Side-chain swaps in a minibinder against a DUF6924 protein

The target was a DUF6924 domain-containing protein from Catenuloplanes, possibly a single domain of it. Its site, formed from loops and parts of helices, combined acidic side chains, exposed backbone and a small nonpolar patch.

Target sequence: MTLPIPPDAQGLLLRTDFTDDAAWDTFRKTLQRHLDDYRASMLFVDDRAHAGLTPGGLVRLAEGDEDLAFAFLADEEAINDPEHPVIAVDLADEPGRAFRVVASELFSVQTNLDLATTDFADFARMAGRDGVYRGGA

The starting design was an 86-residue minibinder: MSPPKYVARVRELEKNYFEVELENEDGTVIATFKIRQKRRSPSRLPGILMLAGYVVARANDVDEVEVDMTALRDRYPHLGKARINV

Structure prediction before any mutation:
């Protein structure tokens, strides 16, 4: 197994863009602020071995016996765009299906996926035309 | 420690399908919340069930809840009770 498995109900996010460490630090702190309102947290994986990792690559890394039903990727757009549109990747129902979620909605998506109160596909369908979920209406 | 004012009782309705009932001081169920585990995740299950208790309590403006998982001990012998601030 090559993915770290977070204990308890903790999200997993892998950095895939390594061009700007200061932007990464700012991004990580921004996401942590959005997560602090609830008992949710996120394991940030800052490992250059994952540079350029795609949703399909993540599915391959998760092959075998994985506890996680989903995980997140932070590419250049997620790190640098002011909304921080993080890539959510399905590992269970439709492995490799992905949508982007803005940092302000990340905790809501993580919690609902952990509790299976909303299916991954439902969130993916609620994403806008640009593939970005910015909250339910 | 004083008895809790609110209890979130967890039971398994069927394999990997759980119900959380939030009870007030009188033992009246004031909210119900159901979750399904899509993957086998024994190491994550206690945290997921605590999260479910937190979510149902927060949705009902409860500031402290005891999450009671003792009904699950037949399949999950190490699960117990824990109080959490919401």
């Amino acid at each position: 197994m090559t993915l770290p498995i977070p204990p308890d109900a903790q999200g997993l996010l892998l950095r895939t863009d390594f061009t700007d460490d200061a932007a990464w630090d700012t991004f990580r702190k921004t996401l942590q602020r959005h997560l602090d309102d609830y008992r949710a947290s996120m394991l940030f994986v800052d490992d250059r071995a994952h540079a350029g990792l795609t949703p399909g690559g993540l599915v391959r890394l998760a092959e075998g016996d994985e506890d996680l039903a989903f995980a997140f990727l932070a590419d250049e757009e997620a790190i640098n765009d002011p909304e921080h549109p993080v890539i959510a990747v399905d590992l269970a129902d439709e492995p490799g299906r992905a949508f982007r979620v803005v940092a302000s909605e990340l905790f809501s998506v993580q919690t609902n996926l952990d509790l299976a109160t909303t299916d991954f596909a439902d969130f993916a369908r609620m994403a806008g035309r640009d593939g970005v979920y910015r909250g339910g209406a | 420690m004083s008895p809790p004012k609110y209890v979130a009782r967890v039971r398994e309705l069927e394999k990997n399908y759980f119900e959380v009932e939030l009870e007030n001081e009188d033992g009246t169920v004031i909210a119900t919340f159901k979750i399904r585990q899509k993957r086998r995740s024994p190491s994550r299950l206690p945290g997921i069930l605590m999260l479910a208790g937190y979510v149902v309590a927060r949705a009902n403006d409860v500031d402290e809840v005891e999450v009671d998982m003792t009904a699950l001990r037949d399949r999950y012998p190490h699960l117990g009770k824990a109080r959490i601030n919401v």

All structures and binding outcomes described here were predicted, and none was measured. Each design was made from, and compared with, the best design so far, and its swaps were carried forward only where stated.

The R58F swap was predicted to hurt binding. The arginine, on the binder's first helix, had only grazed target D37 and Y38, yet with phenylalanine no reliable complex was obtained. Such light contacts did not explain the loss.

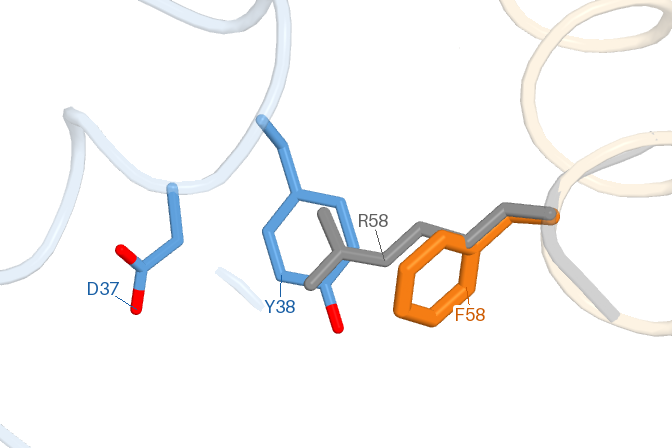
R58F overlaid on the earlier pose, with the old side chain gray, the new one orange, and target D37 and Y38 blue. In every panel, a dashed line is a polar contact in that particular model; the text counts only contacts that most of the models share.

Following A52I, the binder was expected to bind less tightly. This helical alanine lay just within reach of target L115, and the variant could not be placed with confidence, perhaps because a branched side chain lacked room.

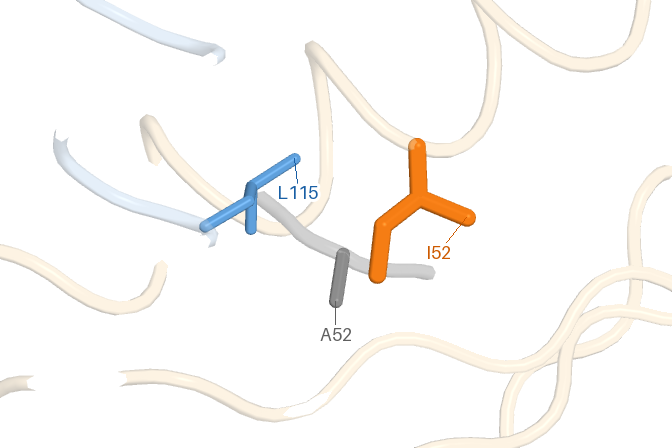
A52I beside target L115.

What K34R produced in the model was essentially unaltered binding. The lysine, on the third strand, brushed target T117 and the arginine made no lasting contact, so little was apparently at stake.

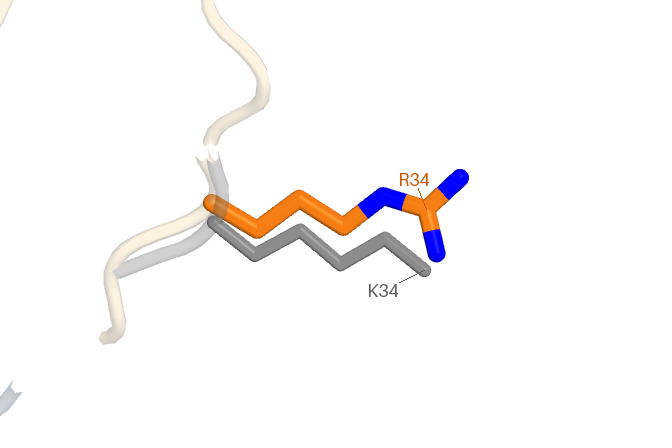
K34R, with no target residue near enough to draw.

The Y54W swap seemed to help predicted binding and was kept. The helical tyrosine had rested against target R39, whereas tryptophan lay against target Y38. Its larger ring system may have covered this loop better.

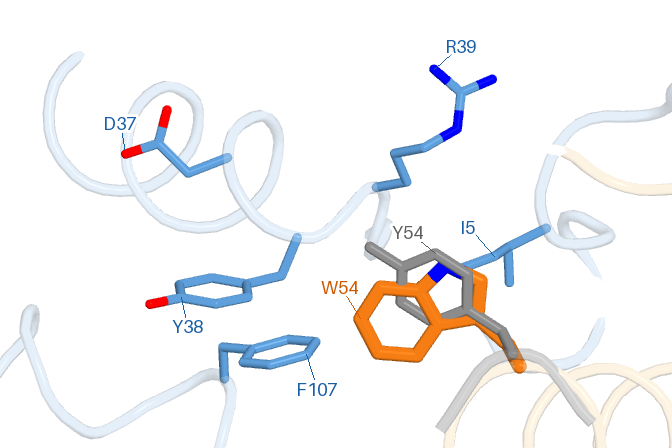
Y54W among target I5, D37, Y38, R39 and F107.

Following F33L, the binder was predicted to bind more tightly, and this swap was also kept. On the third strand, leucine touched target L115 and T117 more lightly than phenylalanine had, while binder R44 gained a hydrogen bond to the backbone of target P6. The smaller residue possibly let the interface settle.

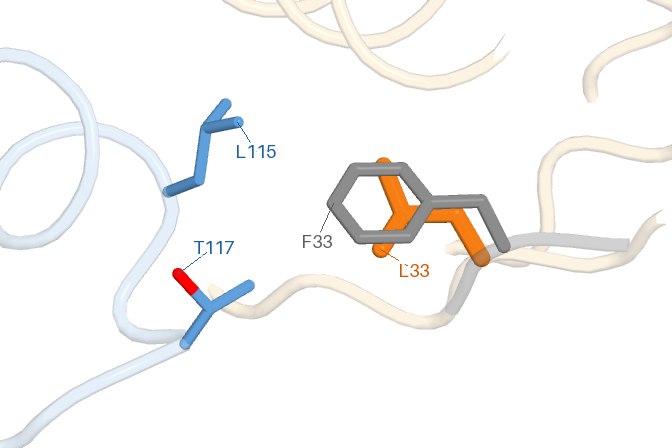
F33L beside target L115 and T117.

What L51Q produced was weaker computed binding. The helical leucine had lain against target T111 and L115. Glutamine hydrogen-bonded to target T111 and the backbone of target R39 but left L115, and binder R44 lost its salt bridge to target D114. The new polar bonds apparently did not repay the losses.

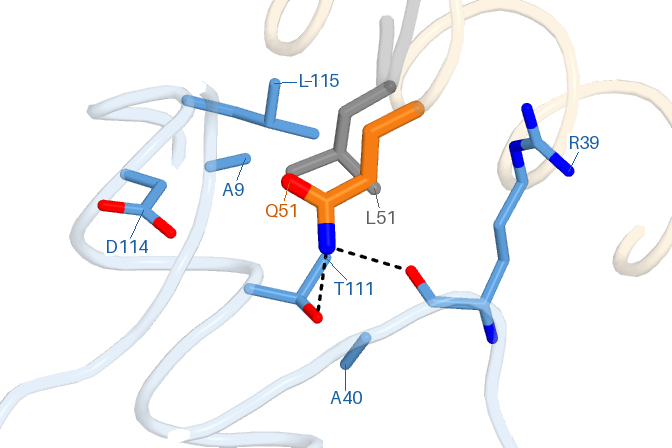
L51Q with target residues including R39, T111 and L115.

The I84K swap appeared to hurt modelled binding badly. The isoleucine, on the fifth strand, had skimmed target R39; lysine held no steady contact, and the binder's own R39 came away from target D67. A positive charge near the target's arginine may have been unfavorable.

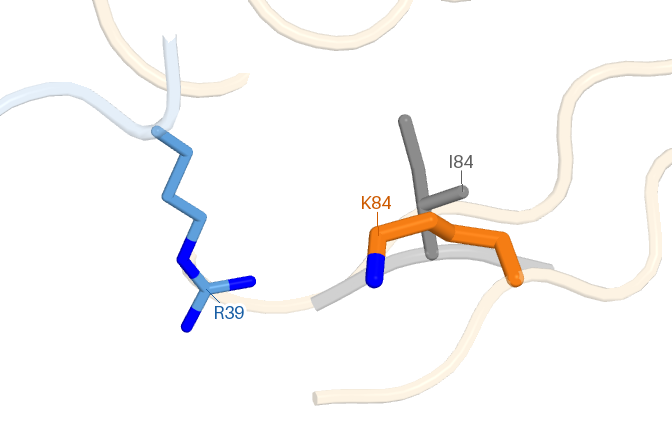
I84K near target R39.

Following R58P, the binder was expected to bind far less tightly. A marginal contact with target Y38 gave way to an uncertain complex. Proline lacks a backbone amide hydrogen and may have disturbed the helix, although the phenylalanine result suggested that losing arginine also mattered.

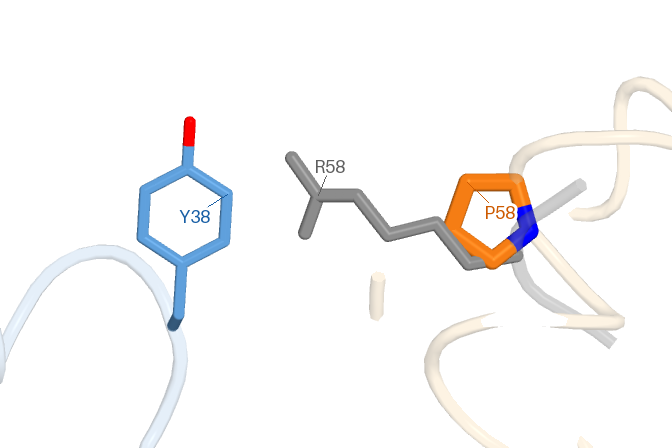
R58P near target Y38.

What I35M produced was weaker predicted binding. Both side chains reached target L115 from the third strand, but binder K38 lost its close fit with target D93, and binder R39 lost contact with target E66 and a hydrogen bond to L68. The branched isoleucine may have steadied the adjoining loop.

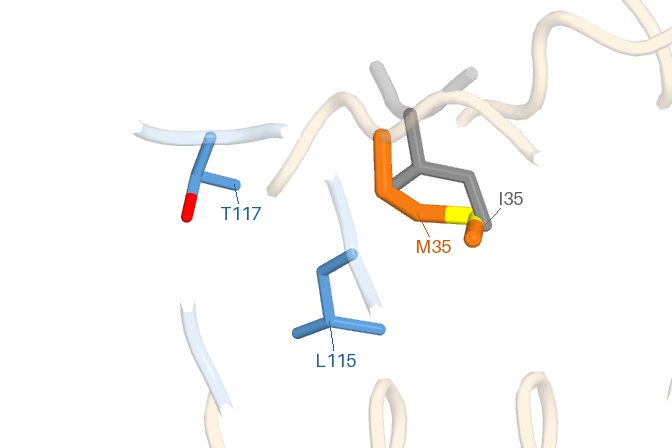
I35M beside target L115 and T117.

The R44S swap was computed to hurt greatly. From the first helix, arginine had hydrogen-bonded to the backbone of target P6, D8 and Q10 and formed a salt bridge with D114. Serine, short and uncharged, kept only a contact with target D8.

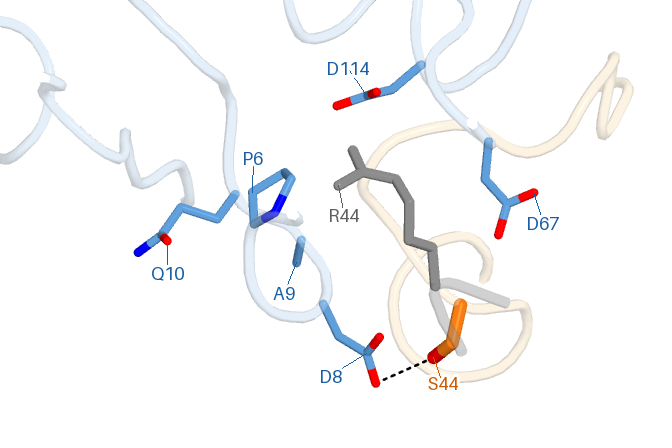
R44S with target residues including P6, D8, Q10 and D114.

Following I84R, predicted binding was much weaker. Arginine grazed target R39 as isoleucine had, and the backbone of binder V86 even gained a hydrogen bond to that residue. The contacts did not explain the result, though it matched that of lysine.

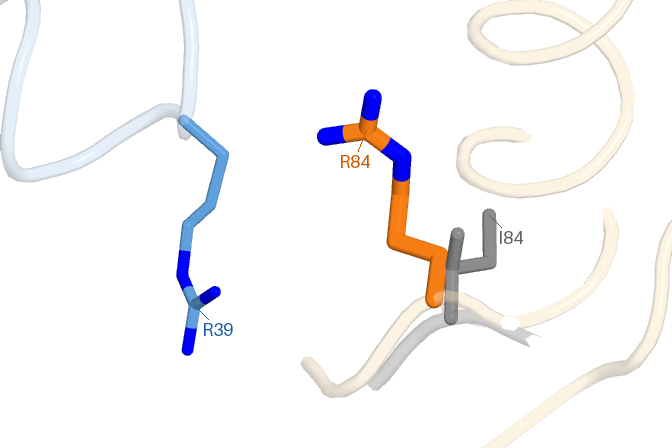
I84R near target R39.

What R58F produced, now alongside Y54W/F33L, was far weaker modelled binding. The arginine had only brushed target Y38, but again no dependable complex emerged with phenylalanine, hinting at a role beyond the visible contact.

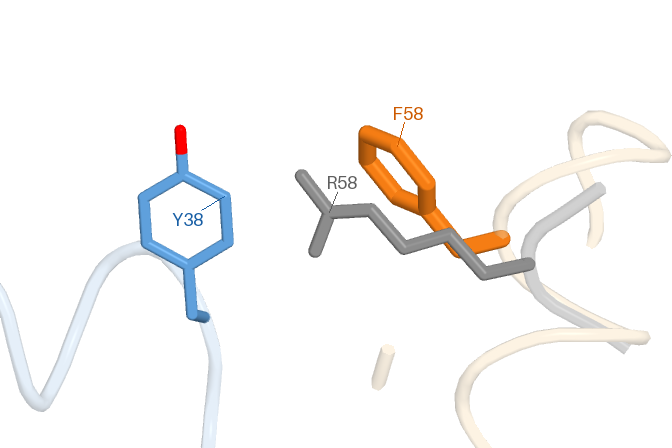
R58F near target Y38.

The R39E swap was predicted to hurt severely. This binder loop arginine had hydrogen-bonded to the backbone of target D65, L68 and L91 while lying along E66 to A69 and A92. The glutamate variant could not be reliably placed, probably because its side chain could not donate those bonds and was repelled by the acidic loop.

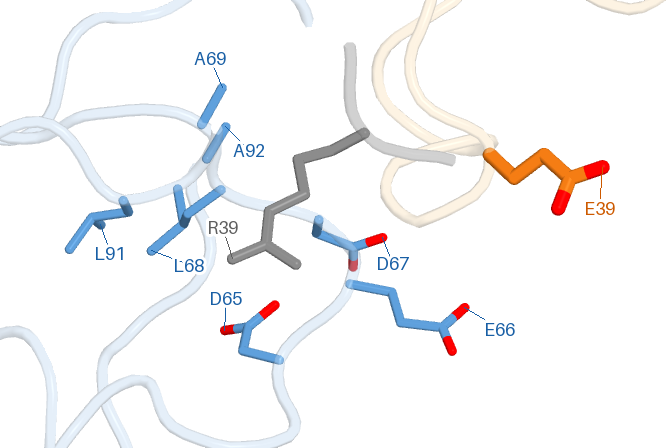
R39E overlaid on the earlier pose, with target D65 to A69, L91 and A92.

Following R39F/S41F/R44K, the binder was expected to bind far less tightly. All three positions lost their hydrogen bonds: binder F39 merely touched target A69, F41 lay against target E66 and D67, and K44 met target D67 with no salt bridge to D114. The cost could not be divided among the swaps.

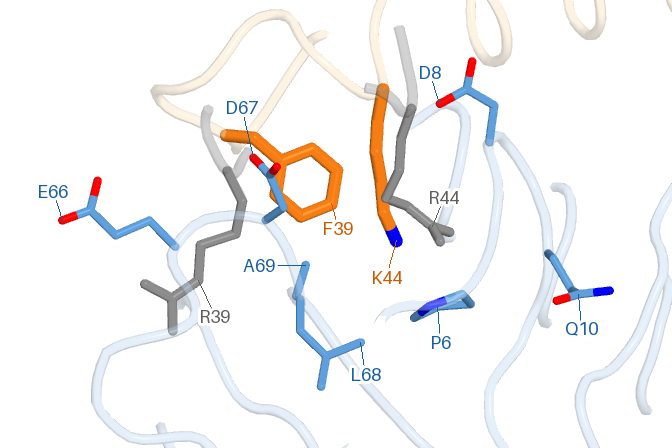
R39F and R44K with target P6, D8, Q10 and E66 to A69.

What E21V/R36K/R40P produced was far tighter predicted binding, and all three swaps were kept. Binder position 21, on the second strand, had no steady contact before or after. In the binder's loop, K36 retained the backbone-to-backbone hydrogen bond with target L115 and added contact with A116, while P40, like the arginine before it, skimmed target E66 and D67. Proline may have stiffened the loop, but no swap was tested alone.

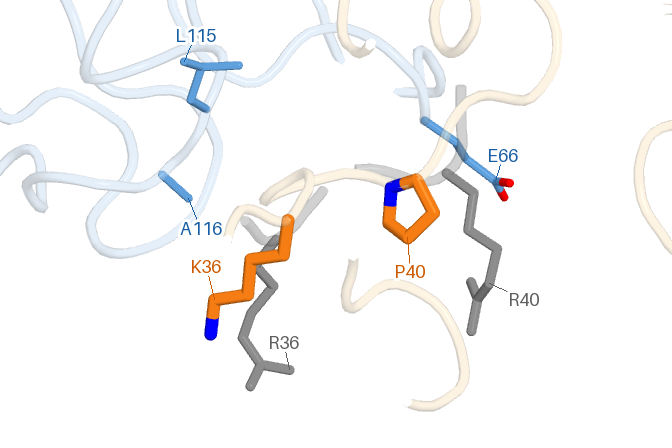
R36K and R40P with target E66, L115 and A116.

The R39L/R44H/L51H swaps seemed to hurt modelled binding greatly, leaving no trustworthy complex. They removed both binder arginines that bonded to the target's backbone, along with the leucine lying against target R39, T111 and L115. Any of these losses could have contributed.

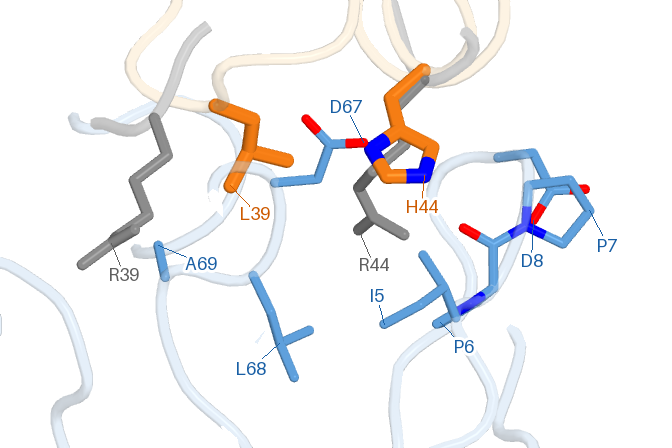
R44H and R39L overlaid on the earlier pose, with target I5 to D8 and D67 to A69.

Following K38A/V55L/I84L, computed binding was far weaker and the binder's placement uncertain. Its loop residue K38 had formed salt bridges with target D93 and D119, which alanine could not supply. However, V55 had touched target L115 and I84 had grazed target R39, so the lysine could not be singled out.

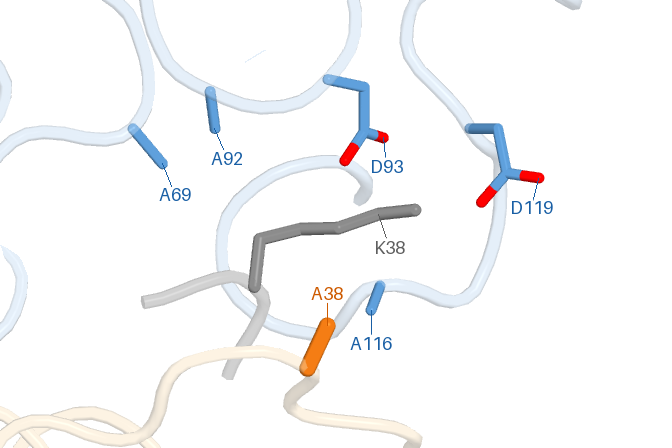
K38A among target A69, A92, D93, A116 and D119.

What S41E/L51F/V55A produced was much weaker predicted binding, again without a reliable complex. Glutamate replaced a serine lying against acidic target D67, while two helical residues touching target L115 became larger and smaller, respectively. Repulsion and poor fit were both plausible causes.

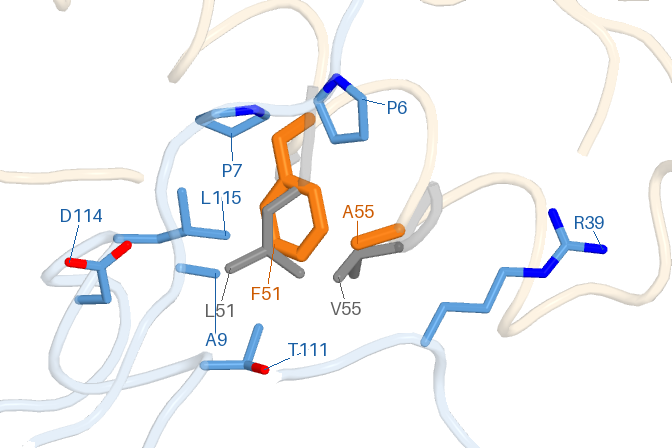
L51F and V55A with target residues including R39, T111 and L115.

The R44K/M50K/R58N swaps were predicted to hurt markedly. Binder K44 touched target D67 in place of arginine's bonds to P6, D8 and D114, position 50 shifted its light contact from target R39 to D8, and N58 lacked the hydrogen bond that R58 now made to the backbone of target D37. Binder K36 also lost its bond to target L115. No single cause was isolated.

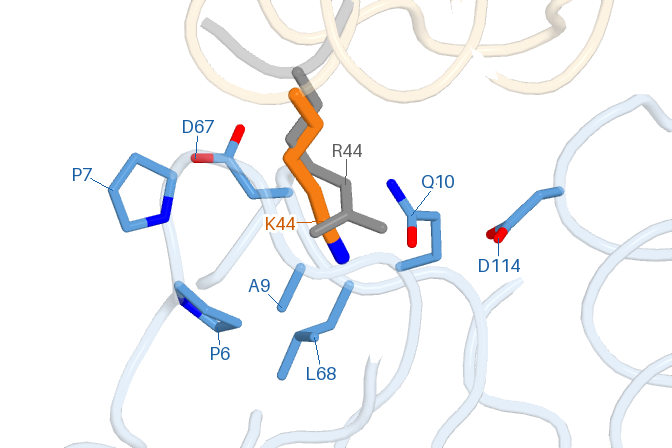
R44K with target residues including P6, D67 and D114.

The best design overall carried E21V/F33L/R36K/R40P/Y54W and was predicted to bind far better than the start, with a confidently modelled interface. Its sequence was: MSPPKYVARVRELEKNYFEVVLENEDGTVIATLKIKQKRPSPSRLPGILMLAGWVVARANDVDEVEVDMTALRDRYPHLGKARINV

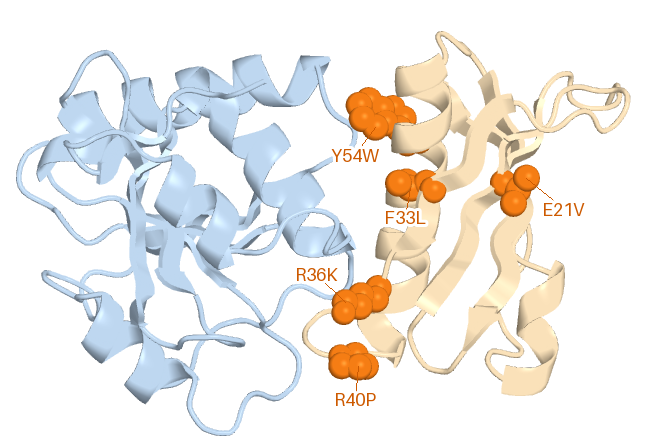
The final complex, with the target pale blue, the binder pale orange and side chains that differ from the start as orange spheres.

Taken together, the predictions favored a binder with arginines at positions 39 and 44, both donating hydrogen bonds to the target's loop backbone and the latter pairing with target D114. Binder K38 added salt bridges to target D93 and D119, and the backbone of K36 bonded to target L115. Around that leucine, the preferred binder side chains were aliphatic and modest in size, as in L33, I35, L51, A52 and V55. Tryptophan at 54 and arginine at 58 suited the target's D37 to R39 stretch, and V21, K36 and P40 were favored as a set. The predictions argued against replacing the binder's arginine at 39, 44 or 58, and against methionine at 35, a polar residue at 51, added bulk at 52 or a positive charge at 84.